# Fitting a minibinder to a helical face of a MarR family regulator

A patch of alanine, proline and isoleucine side chains edged by charged and polar residues poses an awkward chemical problem: a binder must cover the nonpolar surface without stranding the polar groups around it. The target here was a MarR family winged helix-turn-helix transcriptional regulator from an unclassified Methanoregula, and the binder was a 68-residue miniprotein. All structures and binding effects described here were computed, not measured.

Target sequence: MSDTHGSCLPCLPLGATISIISRTHVVLINERLRPFGLSAGQFPVLISLIKKQDVMQDTLARHLHIDKGAVARTVTKLVTAGYVRRITDPANRRTVRLFLTQKGEAIAPAILRIDREWEETACSCLPPADREKFCSLTGAVAKACLATLETLEAD

Starting binder: SVLARMTGEQKKRLQELYEELKKYVKDPERRIELMEAFYETAIEAKMSPEEAVENFAELVEILRKRAQ

Backbone model:
Amino acid sequence: MSDTHGSCLPCLPLGATISIISRTHVVLINERLRPFGLSAGQFPVLISLIKKQDVMQDTLARHLHIDKGAVARTVTKLVTAGYVRRITDPANRRTVRLFLTQKGEAIAPAILRIDREWEETACSCLPPADREKFCSLTGAVAKACLATLETLEAD
Amino acid sequence: SVLARMTGEQKKRLQELYEELKKYVKDPERRIELMEAFYETAIEAKMSPEEAVENFAELVEILRKRAQ
Repeated sequence: MSDTHGSCLPCLPLGATISIISRTHVVLINERLRPFGLSAGQFPVLISLIKKQDVMQDTLARHLHIDKGAVARTVTKLVTAGYVRRITDPANRRTVRLFLTQKGEAIAPAILRIDREWEETACSCLPPADREKFCSLTGAVAKACLATLETLEAD
Repeated sequence: SVLARMTGEQKKRLQELYEELKKYVKDPERRIELMEAFYETAIEAKMSPEEAVENFAELVEILRKRAQ
């Protein structure tokens, strides 16, 4: 039996609520990405490259707060799928720069639409001002979580 | 195959968008490559004609923003 109110989960810890959001995001994004041969794990990297070309792979990892190895593996999958290309900087062979292929450019509108539609659906219960505040507050909490994790790894 | 299912109005809209694209992608060979990728994407993603035209319009908008 489902709770038709859906807007409040007062009996759940915050962590469980965040987990529901994250799990449902992954499922819904995977479904929307299937026609492109992509999965939710590739989504943040691809969105970042759609917004900004000629990005160093390490800079992308730092921007997304994702492990460098994980970003490298994700980029490899995007290269194999034909959406992204790597170019080694002739002046510095340790520097890897990332670009969309024409195939990557062609899907960019669909990828951005998938992101917008998910956000609109997920936040449809919130007035626009509360939606902006929700984004700000969740960003602040995510930043704090990252800082806590860095402290743990230092120990 | 998505192109074959477009109405005359949809094809006309696509042509108008292609003319706008020329403002942002000056190299004819790059435009040809992009159009081939666009059609291939629409087919692989099984887009309706309506979705394909909307998708192309958004592609032109992305490229316009980058040119700024």

The binder met the target with its second and third helices. Each variant was built on the running best, initially the starting design, and compared with it.

## The rim and the patch around target Pro109

The first variant combined Glu33Asp and Glu54Ile, at binder positions that grazed target Gln102 and Arg113, respectively. On this prediction, the pair would make binding essentially no different, and the starting design stayed. Both new side chains still only brushed those partners, suggesting tolerant rim positions.

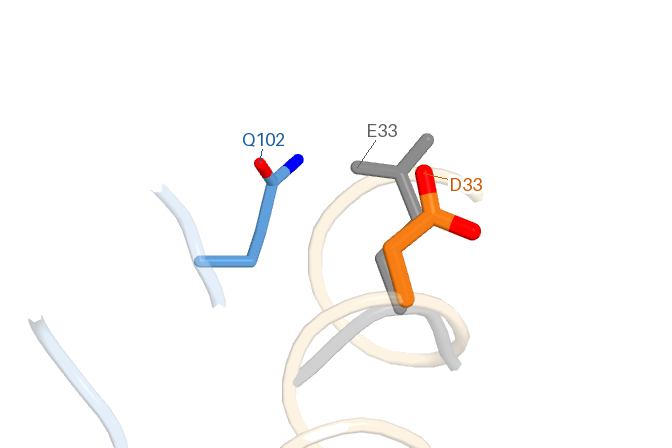
Glu33Asp beside target Gln102, with the old side chain gray, the new one orange and target residues blue. The close-ups each come from a single predicted structure, whose polar contacts are dashed; the text follows the consensus of the predictions, so the two can differ.

Glu54Gln came with Ile62Thr, which replaced a side chain resting on target Ala108, Pro109 and Leu112. With these mutations, the predicted interaction was undermined, and no reliable bound arrangement emerged. Since position 54 had accepted isoleucine, I suspect the smaller, polar threonine on that hydrophobic patch.

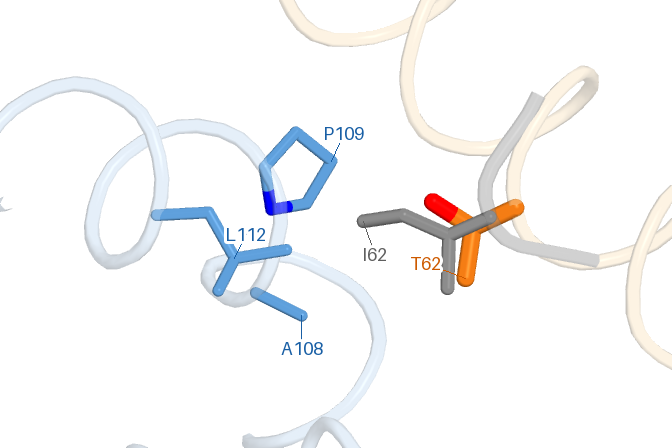
Ile62Thr with target Ala108, Pro109 and Leu112.

Ile62Lys changed the same contact, alongside Asn55Ser; binder Asn55 lay against target Pro109 and hydrogen-bonded to the Ala110 backbone. This binder was predicted to underperform the running best, and its placement was uncertain. Burying lysine's charge could be costly, and serine might not reach the backbone.

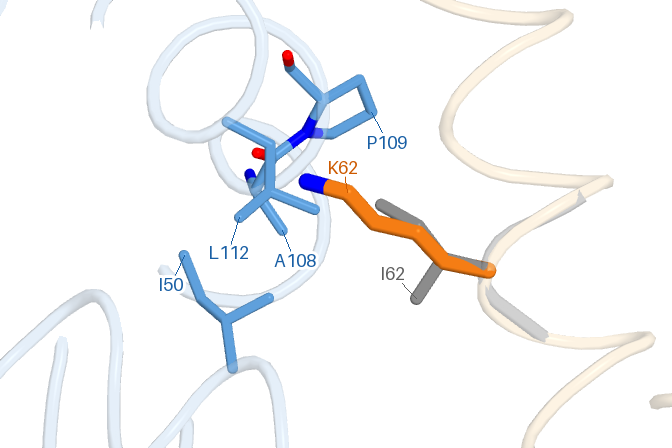
Ile62Lys laid onto the earlier pose, with target Ile50, Ala108, Pro109 and Leu112.

## The contacts with target Gln102 and Glu105

Leu34Phe enlarged a binder residue lying against target Gln102, while Glu54Asn altered the rim near Arg113. The model suggested that they left affinity lower than before. There was no dependable complex to inspect, but a rigid ring may have fitted poorly in leucine's place.

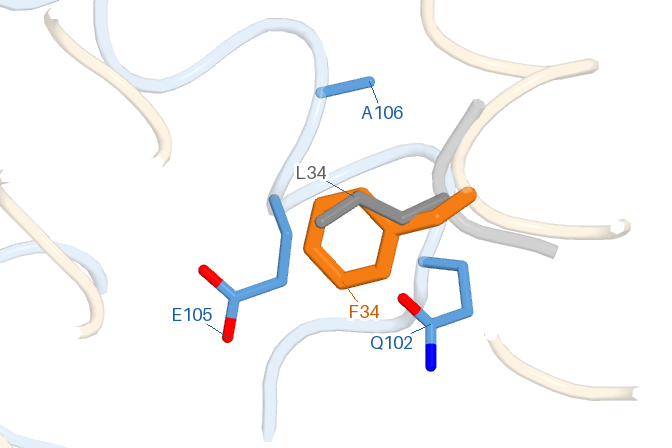
Leu34Phe with target Gln102, Glu105 and Ala106.

Consider next Ala37Val, also against target Gln102, with Ile62Ala on the Pro109 patch. Together they hurt predicted binding, leaving the docking unresolved. Alanine would remove most of isoleucine's nonpolar surface, although crowding by valine could also have contributed.

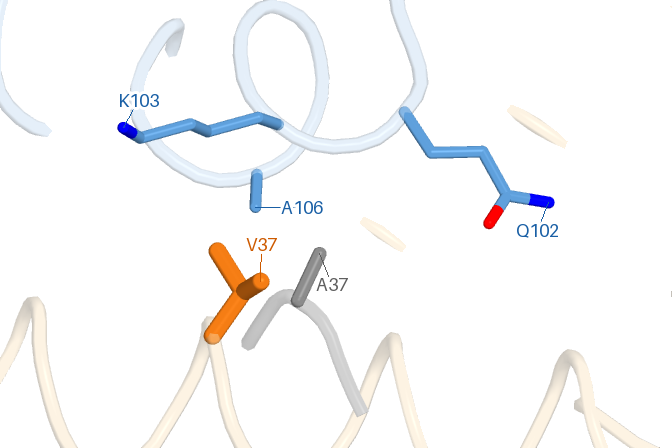
Ala37Val with target Gln102, Lys103 and Ala106.

Ala37Asn revisited the Gln102 contact, paired with Arg66Trp. Binder Arg66 hydrogen-bonded to the target's Ile50 backbone, lay along Gln53 and formed a salt bridge with Glu105. On this prediction, the mutations would weaken binding. No convincing pose was found; tryptophan cannot supply that salt bridge, which is one plausible cause.

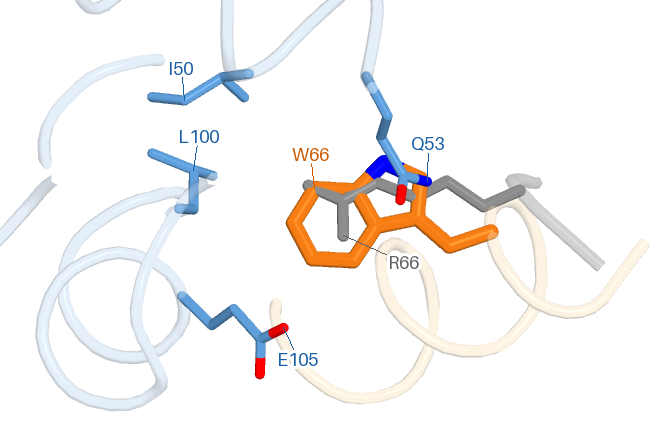
Arg66Trp with target Ile50, Gln53, Leu100 and Glu105.

## Along the target helix from Glu105 to Arg116

Asn55Tyr replaced the asparagine touching target Pro109 and Ala110, and Glu58Asp shortened a glutamate that touched Pro109 and paired with Arg113 and Arg116. The predicted interaction was greatly reinforced, and this became the running best.

Tyr55 covered target Ala106, Pro109 and Ala110 and hydrogen-bonded to the backbone of both alanines. Asp58 kept Pro109 and Arg113 but lost Arg116. Binder Leu34 gained contact with Glu105 and Ala106, while Ala37 drew away from Gln102. Tyrosine seems the likelier contributor, since small target side chains leave room for a ring and expose backbone to its hydroxyl.

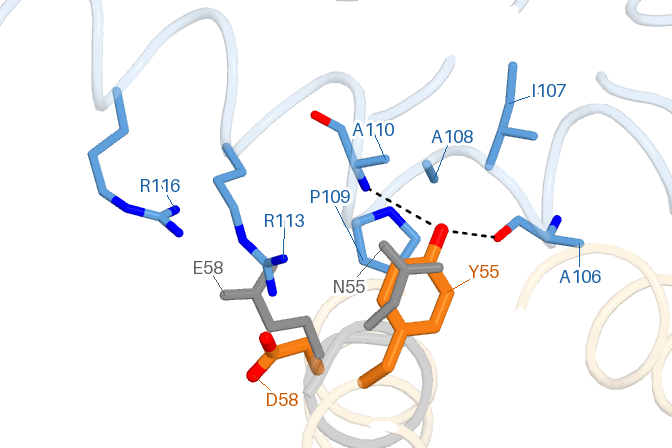
Asn55Tyr and Glu58Asp with target Ala106, Pro109, Ala110, Arg113 and Arg116.

Phe38Met and Leu63Pro changed binder residues that only skimmed target Ala106 and Glu105, respectively. The variant was predicted to fall far below the running best and had no trustworthy placement. Proline may have distorted the third helix, which carried much of the interface.

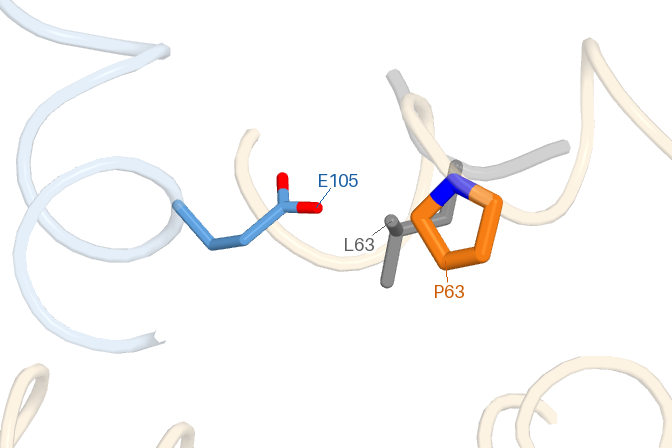
Leu63Pro laid onto the earlier pose, with target Glu105.

Leu34Ala trimmed the binder's contact with target Glu105 and Ala106, while Arg66Lys altered the link to Ile50, Gln53 and Glu105. Modelled affinity ended up much lower, without a well-defined complex. Lysine keeps the charge but lacks arginine's broad hydrogen-bonding group; either that or the lost leucine packing might be responsible.

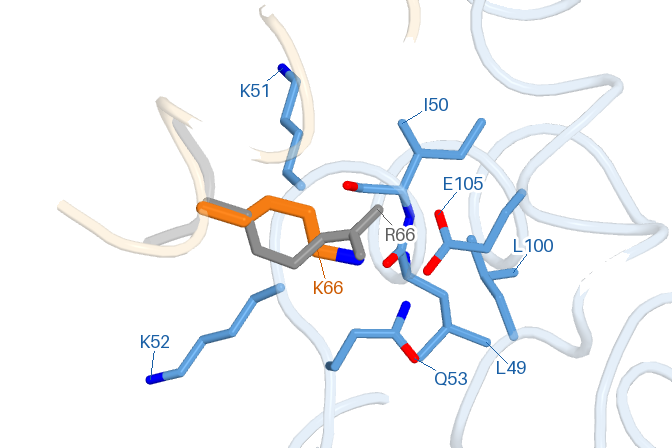
Arg66Lys laid onto the earlier pose, with target Ile50, Gln53 and Glu105.

Then came Leu34Trp, at the same Glu105 and Ala106 contact, and Ile62Val, over target Ala108, Pro109 and Leu112. They hurt predicted binding badly, and the binder's position was again uncertain. Tryptophan may have been too bulky, or valine too short to fill the patch.

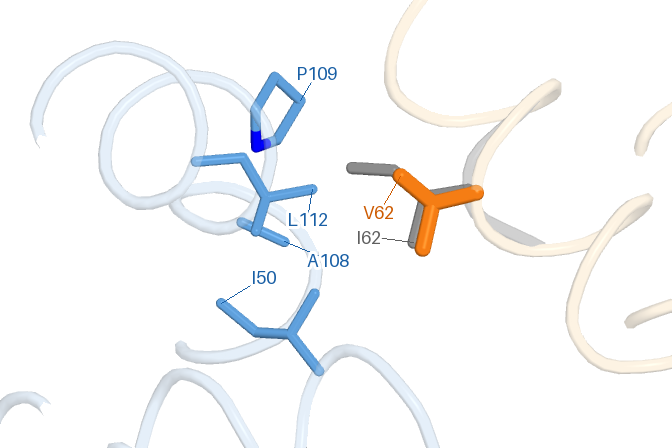
Ile62Val laid onto the earlier pose, with target Ile50, Ala108, Pro109 and Leu112.

## The binder's second helix and its neighbours

Glu33Lys reversed a charge now resting against target Gln102, and Ile43Asn changed a binder residue with no consistent target contact. On this prediction, the pair would strengthen binding, so both were carried forward. Lys33 still touched Gln102 and Asn43 stayed off the interface. Binder Arg30 lost a backbone hydrogen bond to Gln102, and Leu34 left Ala106. These contacts do not explain the gain.

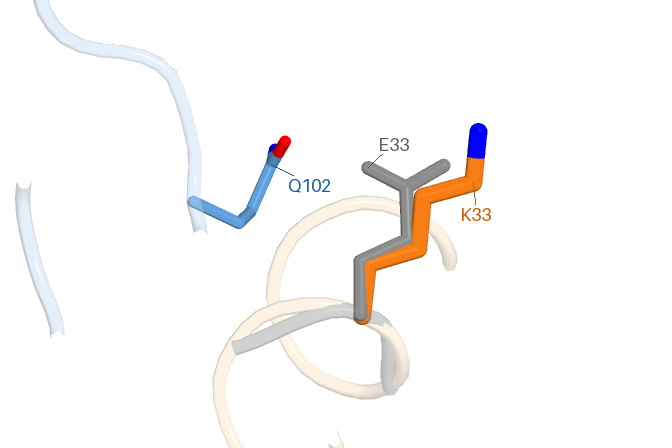
Glu33Lys beside target Gln102.

Ala37Phe enlarged a residue that was back against target Gln102. Its partner, Tyr55Ile, removed the ring spanning Ala106, Pro109 and Ala110, then hydrogen-bonded to the Ala106 backbone. The computed interaction was severely undermined.

Phe37 reached Gln102 and Lys103, while Ile55 touched Pro109, Ala110 and Arg113 but lost Ala106 and the hydrogen bond. Nearby binder contacts shifted too, with Asp58 leaving Pro109 and Thr41 meeting Phe36 and Ile107. Losing tyrosine's reach and hydroxyl is a reasonable explanation, though Phe37 may share the blame.

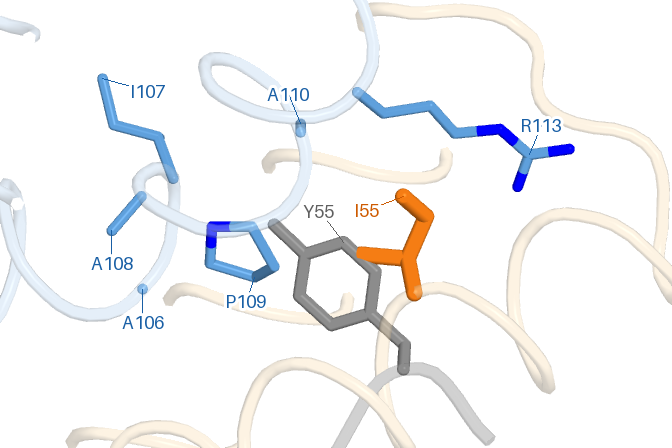
Tyr55Ile with target Ala106, Pro109, Ala110 and Arg113.

Asp58Glu lengthened a side chain that by now touched only target Pro109, and Leu63Val shortened one grazing Glu105. This binder was predicted to roughly match the running best, which was retained. Glu58 restored the Arg113 salt bridge, Val63 still grazed Glu105, and binder Arg66 picked up target Lys52. An exposed ion pair may add little, because water competes for both charges.

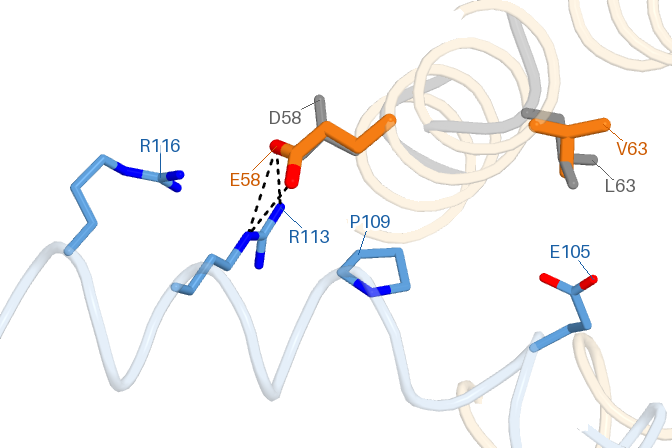
Asp58Glu and Leu63Val with target Glu105, Pro109, Arg113 and Arg116.

Leu34Ser replaced a binder leucine touching target Gln102 and Glu105, and Leu59Met one touching Ala106 and Pro109. The model suggested that they lowered affinity. Met59 preserved both contacts, whereas Ser34 only brushed Gln102, which points tentatively to lost packing at position 34.

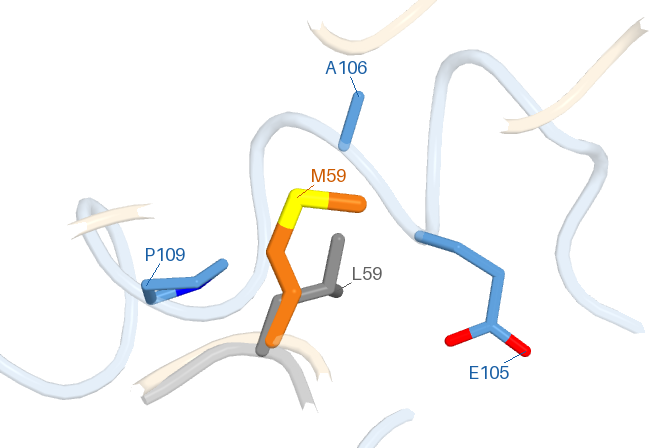
Leu59Met with target Glu105, Ala106 and Pro109.

## The surface between target Phe36 and Pro109

Now take Leu21Ala, away from the interface in the binder's first helix, with Thr41Phe, where threonine had scarcely reached target Ala106 and Ile107. They helped predicted binding, giving a new running best. Ala21 made no lasting contact, but Phe41 settled against target Phe36, Ile107 and Ala110. Covering that hydrophobic surface probably drove the gain, even as binder Leu34 lost Gln102 and Glu105.

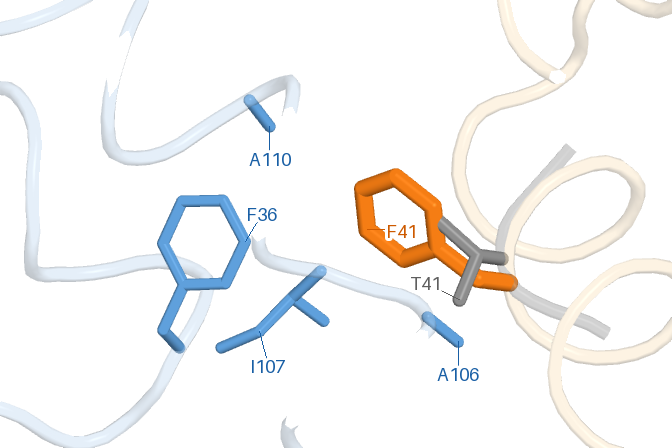
Thr41Phe with target Phe36, Ala106, Ile107 and Ala110.

Phe56Leu changed a binder residue without a stable target contact, while Asp58Glu again lengthened the acid on target Pro109. On this prediction, binding would be about the same, so neither was kept. Leu56 stayed off the target, Glu58 paired with Arg113, and Leu34 regained Glu105. Once more, the salt bridge brought no evident benefit.

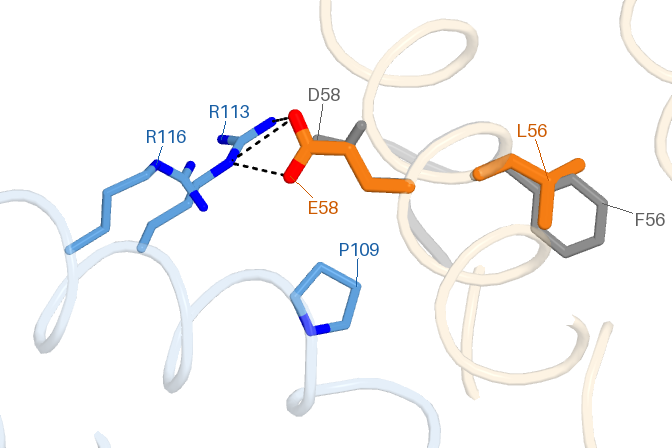
Asp58Glu and Phe56Leu with target Pro109, Arg113 and Arg116.

Phe41Ala stripped the ring from target Phe36, Ile107 and Ala110, and Leu59Phe enlarged a binder residue on Pro109. With these mutations, the predicted interaction was heavily undermined, and no credible pose remained. Alanine would uncover the hydrophobic surface, while Phe59 might crowd the proline.

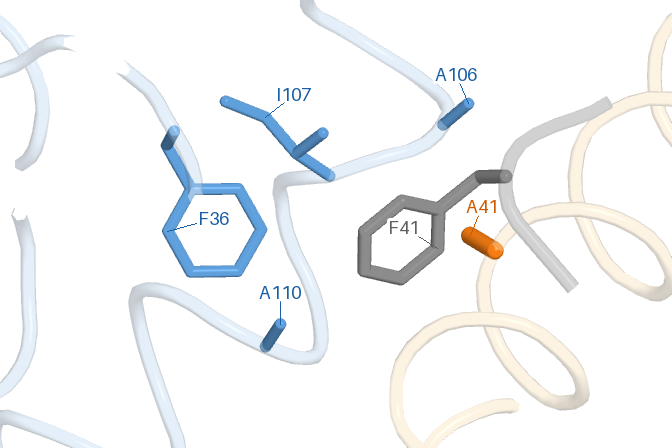
Phe41Ala with target Phe36, Ala106, Ile107 and Ala110.

## What this target wants from a binder

The best design carried Leu21Ala, Glu33Lys, Thr41Phe, Ile43Asn, Asn55Tyr and Glu58Asp. Its interface was confidently modelled, and its predicted binding was far better than the starting design's.

Final binder: SVLARMTGEQKKRLQELYEEAKKYVKDPERRIKLMEAFYEFANEAKMSPEEAVEYFADLVEILRKRAQ

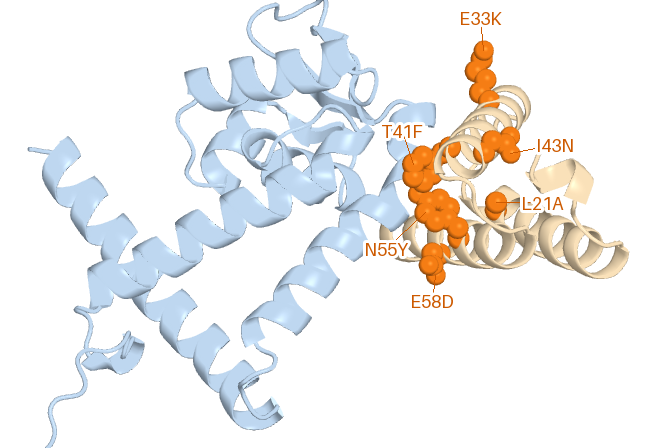
The final complex, with the target pale blue, the binder pale orange and side chains that differ from the start as orange spheres.

The predictions favor two aromatic anchors on the binder: Phe41 against target Phe36, Ile107 and Ala110, and Tyr55 across Ala106, Pro109 and Ala110, hydrogen-bonding to the backbone. They also favor aliphatic packing, with Leu59 on Pro109 and Ile62 against Ile50, Ala108, Pro109 and Leu112. Arg66 supplies the polar link to the Ile50 backbone and Glu105.

Around the rim, the predictions accept either acid at binder position 58 and favor Lys33, a small Ala37 and Leu34, although the leucine's contacts came and went. They argue against shrinking or charging position 62, replacing Arg66 or either aromatic anchor, and putting proline in the third helix. Because every variant carried two mutations, each of these preferences remains an inference.